# Fitting a minibinder to a tRNA methyltransferase

The surface this binder covers consists mostly of loops, with prolines and exposed backbone among charged side chains. It belongs to tRNA (guanine-N(7)-)-methyltransferase from Actinomycetes.

Target sequence: MTRPASHLHPRVTSYRSRRSSVSTHQQQTWDRLWPQLGAHARGPDGPAERLDTDAWFGRSAPVVLEIGSGTGTSTLEMAKAEPHLNVVAVEVYRRGLAQLLSAIDREGVPNIRLVRGDGVDVLEHMFGPDSLLGVRVFFPDPWPKARHHKRRLLAPATVALIADRLQPGGVLHAATDHPGYAEQIAECGDAEPRLRRVTPSDPLPISVARPTTKYEMKARAAGSAIAELLWEKRSS

Starting binder, 78 residues: MLFFNELTPEQRERVKRALGGRRGLRYFQVYAASPRPSPRAWALRWLKREFGEEEGERKYRELISLFERIKAEVAARR

All structures and binding outcomes here are computed predictions, not experimental observations.

The binder's N-terminal loop lies against target Arg59, Ser60, Ala61 and His84. Its second helix meets target Pro62 and Leu133, and its third covers target Gly169 and Pro203 through Pro205. Each round changes the parent, meaning the best binder so far, and is judged against it.

## Round 1

Binder Asn5, in the N-terminal loop, touches target Arg59 and Ser60 and hydrogen-bonds to the latter's backbone. What does Asn5Ala do?

Prediction: Predicted affinity falls sharply, and the parent stays. Ala5 touches only Arg59, while binder Met1 and Phe3 also lose contacts. Alanine's side chain cannot hydrogen-bond, so the amide probably helps anchor the loop.

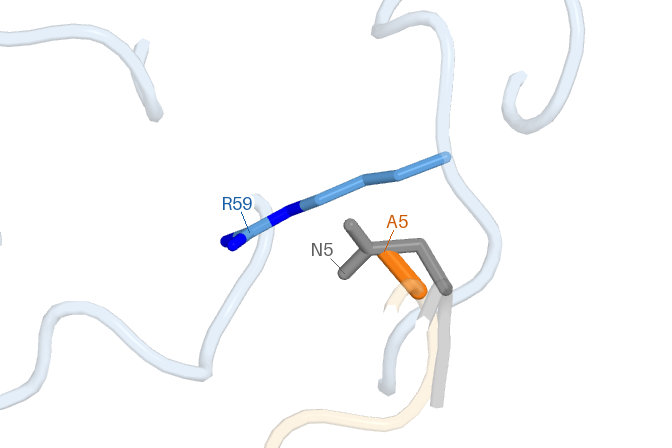
Asn5Ala beside target Arg59, with the old binder overlaid on the new pose, the old side chain gray, the new orange and the target blue. Only one of the repeated predictions is pictured each time, with dashes for its possible hydrogen bonds; the text goes by what most predictions agree on, which may be fewer bonds.

## Round 2

Binder Ala33 in helix 2 rests on target Pro62, while Glu50 in helix 3 grazes target Pro168 and Ser235. How does Ala33Val+Glu50Phe fare?

Prediction: The pair is inferior by the score and is dropped. Val33 adds contact with target His84, binder Ser34 loses its hydrogen bond there, and Phe50 finds no steady partner. Crowding or an exposed hydrophobic ring could be responsible.

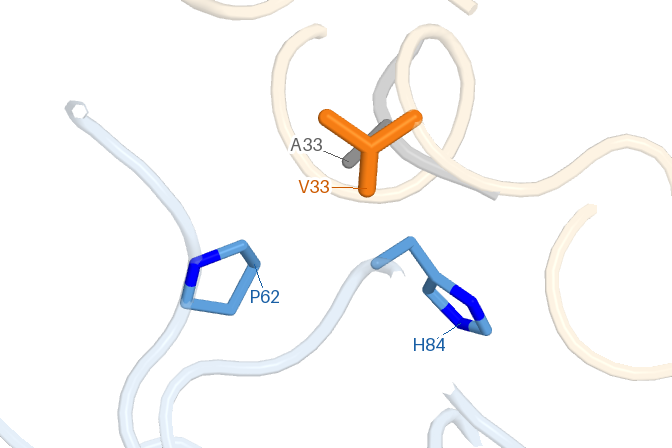
Ala33Val with target Pro62 and His84.

## Round 3

The binder's first residue, Met1, leans against target His84. What follows from Met1Gln?

Prediction: The change is predicted to impair binding and is discarded. Gln1 makes no lasting contact, and binder Phe3 loses its packing on target Arg59 through Ala61. The less polar methionine may help seat the terminus.

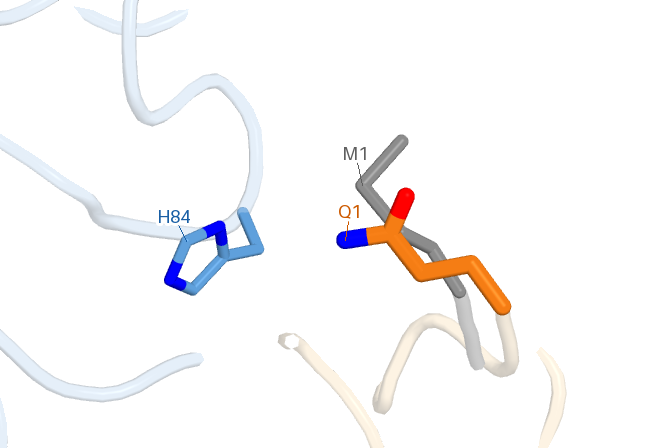
Met1Gln near target His84, with the old binder overlaid on the new pose.

## Round 4

Binder Phe4, in the same loop, only brushes target Ser60. Does the hydroxyl added by Phe4Tyr matter?

Prediction: Predicted affinity falls steeply, so the parent stands. Tyr4 settles against Ser60, but binder Phe3 loses that contact and binder Arg36 loses its hydrogen bond to target Ala81. Accommodating the hydroxyl may shift the binder, though the contacts hardly explain so large a penalty.

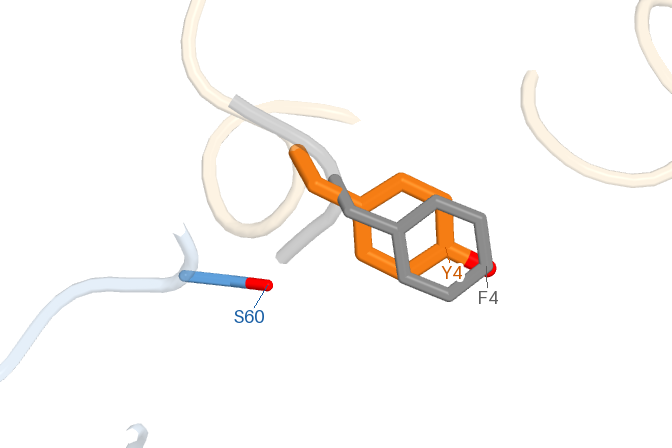
Phe4Tyr beside target Ser60.

## Round 5

Binder Trp46 in helix 3 spreads across target Pro168, Gly169 and Glu232 through Ser235. What happens with Trp46Glu?

Prediction: Predicted affinity is about level, and the parent remains. Glu46 hydrogen-bonds to Ser235 but sits near the similarly charged Glu232. Binder Phe4, Arg23 and Arg26 gain hydrogen bonds to the target backbone, perhaps offsetting repulsion and lost packing.

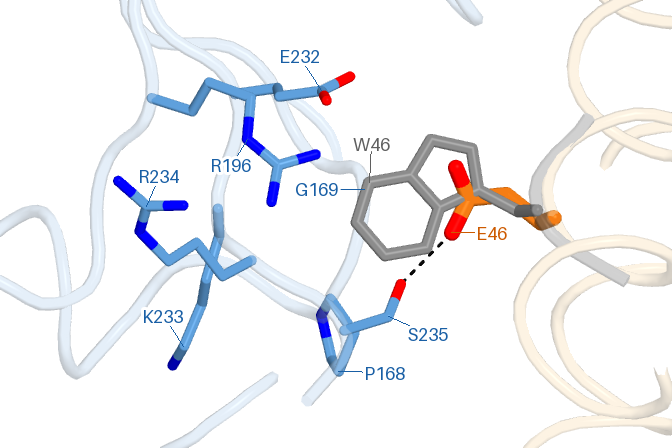
Trp46Glu with target Pro168, Gly169, Arg196 and Glu232 through Ser235.

## Round 6

Binder Ser38 in helix 3 hydrogen-bonds to the backbone of target Leu204. How does Ser38Gln compare?

Prediction: It is superior by the score and becomes the parent. Gln38 only skims target Asp202 through Leu204, losing the backbone bond, and binder Ser34 loses its bond to target His84. These contacts do not explain the gain.

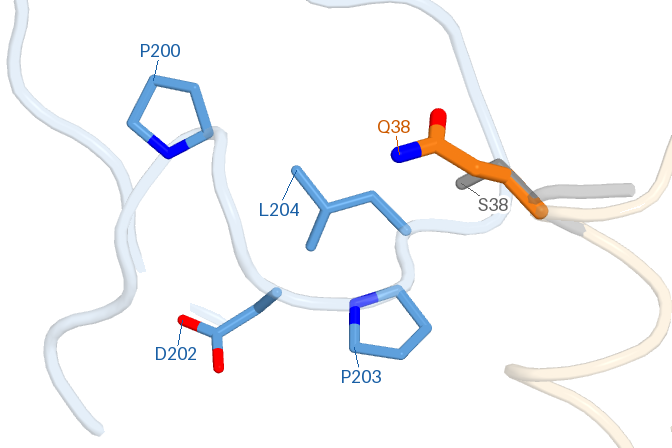
Ser38Gln with target Pro200, Asp202, Pro203 and Leu204.

## Round 7

Binder Phe4 still makes only glancing contact with target Ser60. What does Phe4Leu bring?

Prediction: Predicted affinity rises, and Leu4 is carried forward. Its backbone hydrogen-bonds to that of Ser60, and binder Arg23 gains contact with target Pro168. Leucine, smaller than phenylalanine or tyrosine, may let the two main chains fit together more easily.

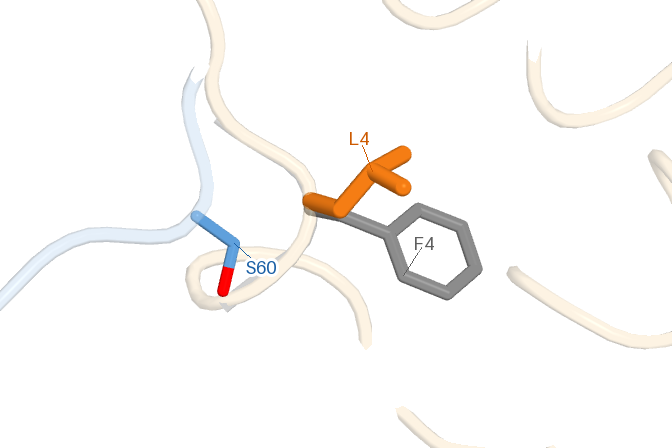
Phe4Leu beside target Ser60.

## Round 8

Binder Arg36, in the loop between helices 2 and 3, hydrogen-bonds to the backbone of target Ala81. Binder Trp46 covers the target patch around Pro168 and Glu232. What is the effect of Arg36Tyr+Trp46Gln?

Prediction: The pair is predicted to improve binding, and both changes are kept. Tyr36 preserves the Ala81 bond and adds packing against target His84. Gln46 scarcely reaches the target, while binder Arg45 gains a salt bridge to target Asp202. The new packing and charge pairing may help, but neither change is tested alone.

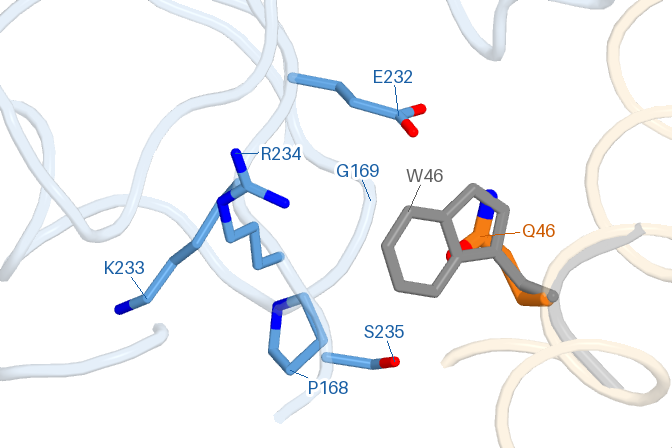
Trp46Gln with target Pro168, Gly169 and Glu232 through Ser235.

## Round 9

Binder Gln29 in helix 2 touches target Pro62 and hydrogen-bonds to the backbone of target Ser60. Does Gln29Glu make a difference?

Prediction: The designs are comparable by the score, so Gln29 stays. Glu29 keeps the Pro62 contact without the hydrogen bond, suggesting that this bond contributes little overall.

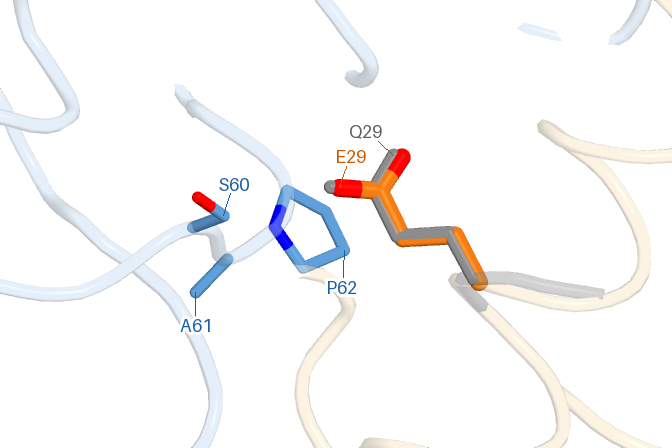
Gln29Glu with target Ser60, Ala61 and Pro62.

## Round 10

Binder Arg45 in helix 3 forms salt bridges with target Asp202 and Glu232 and lies against target Pro203. How does Arg45Tyr fare?

Prediction: Predicted affinity hardly moves, and the parent is retained. Tyr45 still meets Pro203 and hydrogen-bonds to target Arg196, which may compensate for the missing salt bridges.

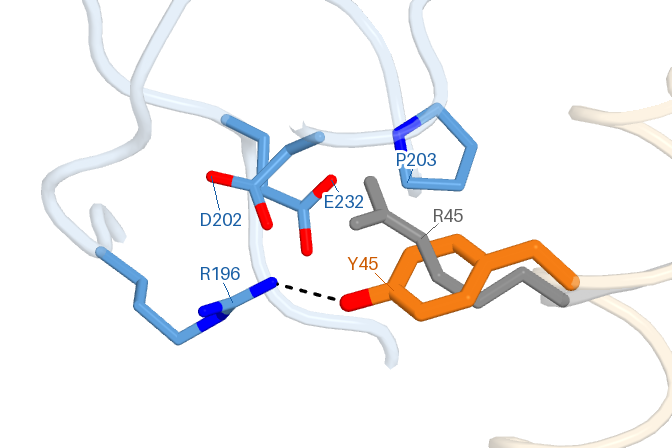
Arg45Tyr with target Arg196, Asp202, Pro203 and Glu232.

## Round 11

Binder Phe3, in the N-terminal loop, nestles among target Arg59, Ser60, Ala61 and His84. What comes of Phe3Tyr?

Prediction: Binding is predicted to be much the same, and Phe3 stays. Tyr3 gains a hydrogen bond to Arg59 and gives up packing on Ser60, plausibly an even trade.

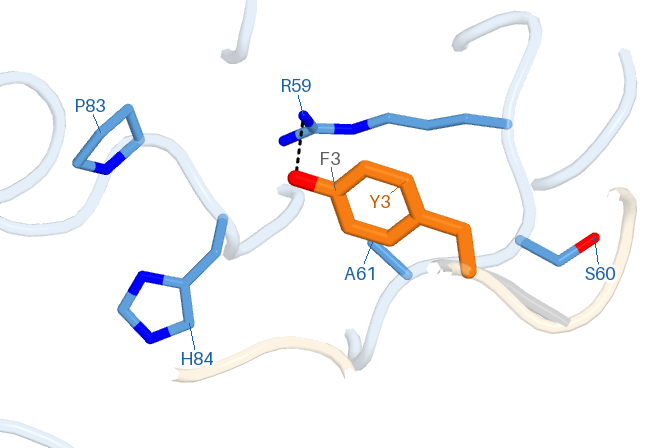
Phe3Tyr with target Arg59 through Ala61, Pro83 and His84.

## Round 12

Binder Arg26 in helix 2 touches target Gln167, and Pro39 in helix 3 touches target Pro205. What does Arg26Ile+Pro39Phe do?

Prediction: Predicted affinity falls, and neither change is kept. Ile26 adds target Pro168, and Phe39 reaches target His84, Ile206 and Ser207 as well as Pro205. However, binder Ser34 and Tyr36 lose their hold on His84. The new ring may displace them, although Ile26 could share the blame.

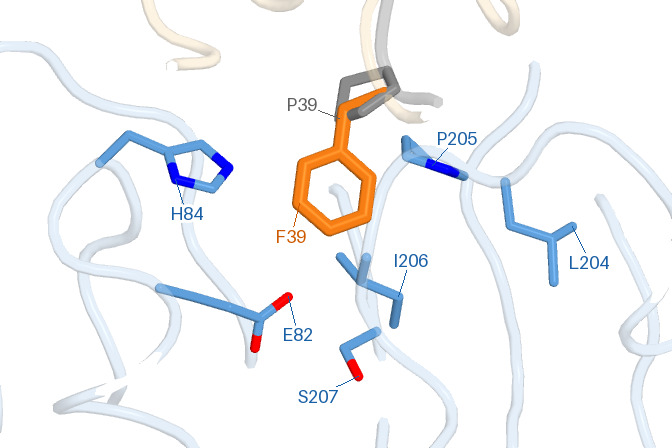
Pro39Phe with target Glu82, His84 and Leu204 through Ser207.

## Round 13

In the binder's loops, Asn5 bonds to the backbone of target Ser60, while Tyr36 engages target Ala81 and His84. How does Asn5Phe+Tyr36Asn compare?

Prediction: It is far inferior by the score, leaving the parent in place. Phe5 merely grazes target Arg59, Asn36 has no steady contact, and binder Met1 and Phe3 lose packing. The resemblance to Asn5Ala suggests a lost loop anchor, but position 36 may also contribute.

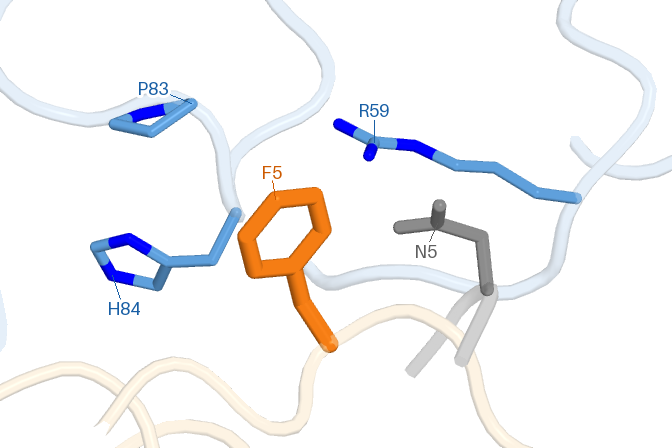
Asn5Phe with target Arg59, Pro83 and His84, the old binder overlaid on the new pose.

## Round 14

Binder Ala41 in helix 3 is just within reach of target Pro203. What happens with Ala41Leu?

Prediction: Predicted affinity holds roughly steady, and Ala41 remains. Leu41 rests against Pro203, while binder Ser34 loses its hydrogen bond to target His84. Extra hydrophobic contact here seems to offer little net benefit.

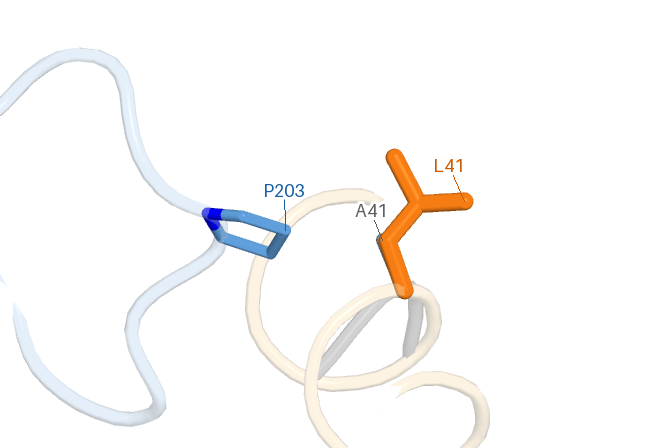
Ala41Leu beside target Pro203.

## Round 15

Binder Gln38 lightly touches target Asp202 through Leu204. What does the reversal Gln38Ser do?

Prediction: It is about equal by the score, so Gln38 stays. Ser38 recovers its bond to the Leu204 backbone. Glutamine's earlier advantage may depend on the surrounding sequence, which has since changed.

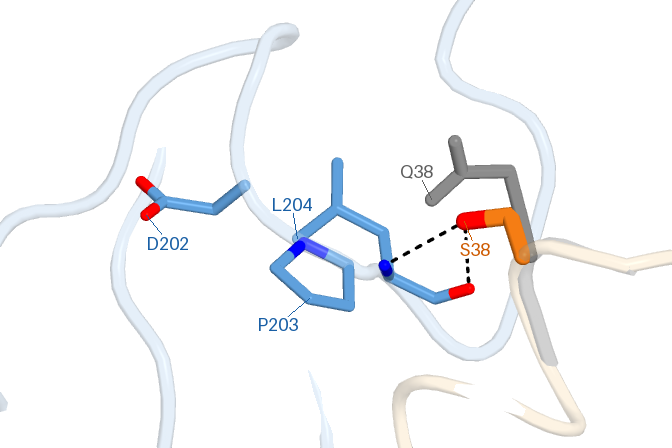
Gln38Ser with target Asp202, Pro203 and Leu204.

## Round 16

Binder Phe3 contacts target Arg59 through Ala61 and His84, while binder Arg45 meets target Asp202, Pro203 and Glu232. What follows from Phe3Gln+Arg45Lys?

Prediction: Little change in binding is predicted, and the parent stands. Gln3 keeps Ala61 and hydrogen-bonds to the His84 backbone. Lys45 retains Pro203 and the Glu232 salt bridge. The new bond may help balance contacts lost here and at binder Met1, Ala33 and Ser34.

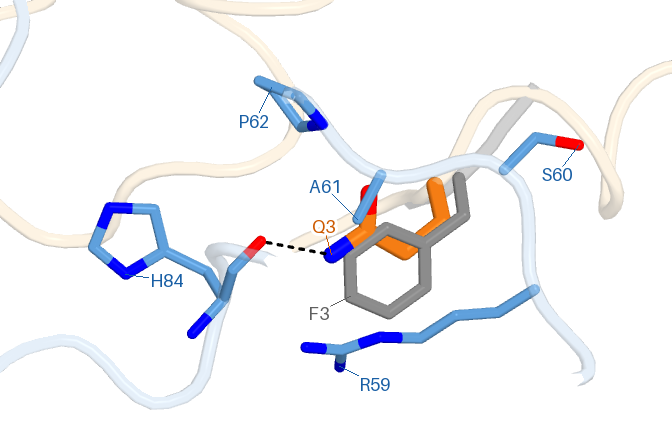
Phe3Gln with target Arg59 through Pro62 and His84.

## Round 17

Binder Val30 in helix 2 sits against target Leu133. How does Val30His fare?

Prediction: The change is predicted to impair binding and is set aside. His30 keeps Leu133, adds target Pro62 and Pro205, and hydrogen-bonds to the Pro205 backbone. Binder Ala33 and Pro39 lose their contacts with those prolines, suggesting that the larger, more polar ring crowds its neighbours.

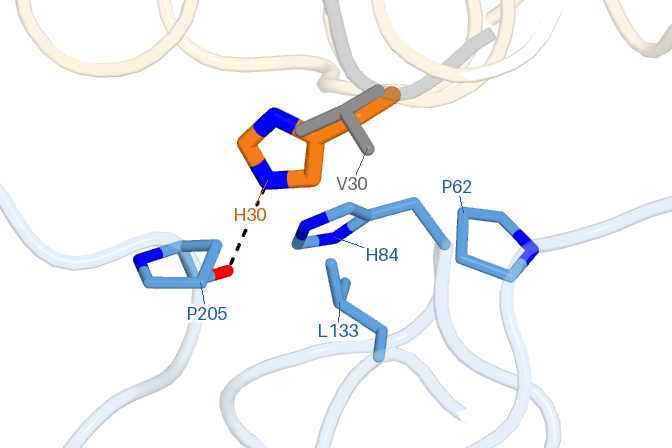
Val30His with target Pro62, His84, Leu133 and Pro205.

## Round 18

Binder Phe3 lies between target His84 and the Arg59 loop, and binder loop residue Ser34 touches and hydrogen-bonds to His84. What is the effect of Phe3Asn+Ser34Tyr?

Prediction: Predicted affinity falls greatly, and the pair is rejected. Asn3 makes only faint contact, Tyr34 touches His84 without the bond, and binder Tyr36 loses its bond to target Ala81. Other rounds lose the Ser34 bond without penalty, so tyrosine's bulk or asparagine's short reach seems a likelier cause.

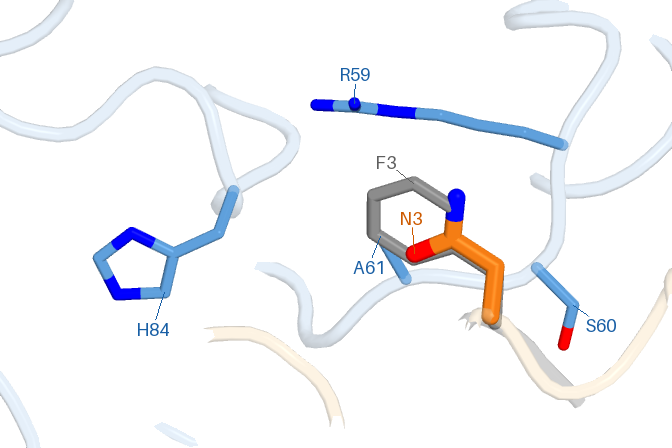
Phe3Asn with target Arg59, Ser60, Ala61 and His84.

## The resulting design

The best design comes from round 8 and carries Phe4Leu+Arg36Tyr+Ser38Gln+Trp46Gln. It is far superior to the start by the score, and its interface is predicted with confidence.

Final sequence: MLFLNELTPEQRERVKRALGGRRGLRYFQVYAASPYPQPRAWALRQLKREFGEEEGERKYRELISLFERIKAEVAARR

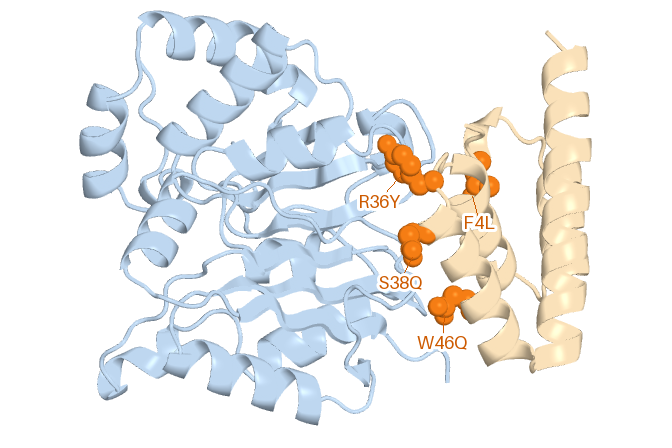
The final complex, with the target pale blue, the binder pale orange and side chains that differ from the start as orange spheres.

## What this target wants from a binder

The predictions favor an N-terminal loop fastened to the backbone of target Ser60, with asparagine at binder position 5, leucine rather than an aromatic ring at 4, and methionine over glutamine at 1. Position 3 accepts phenylalanine or tyrosine, and glutamine at least alongside Lys45.

Around target Pro62, His84 and Pro205, they favor compact binder residues: Val30, Ala33, Ser34 and Pro39. Every design that enlarges one of these fares worse, although only position 30 is tested alone. Binder Tyr36, which engages target Ala81 and His84, is favored together with Gln46.

Elsewhere, helix 3 is more permissive. Binder position 41 accepts leucine, 45 accepts tyrosine, 46 needs no large ring, and the preference for Gln38 is inconsistent. Binder Trp42 spans target Leu133, Gly169 and Pro203 through Pro205 and looks central, but it is never varied.

Overall, the predictions favor preserving the Asn5 anchor and avoiding bulk that gains contacts at its neighbours' expense.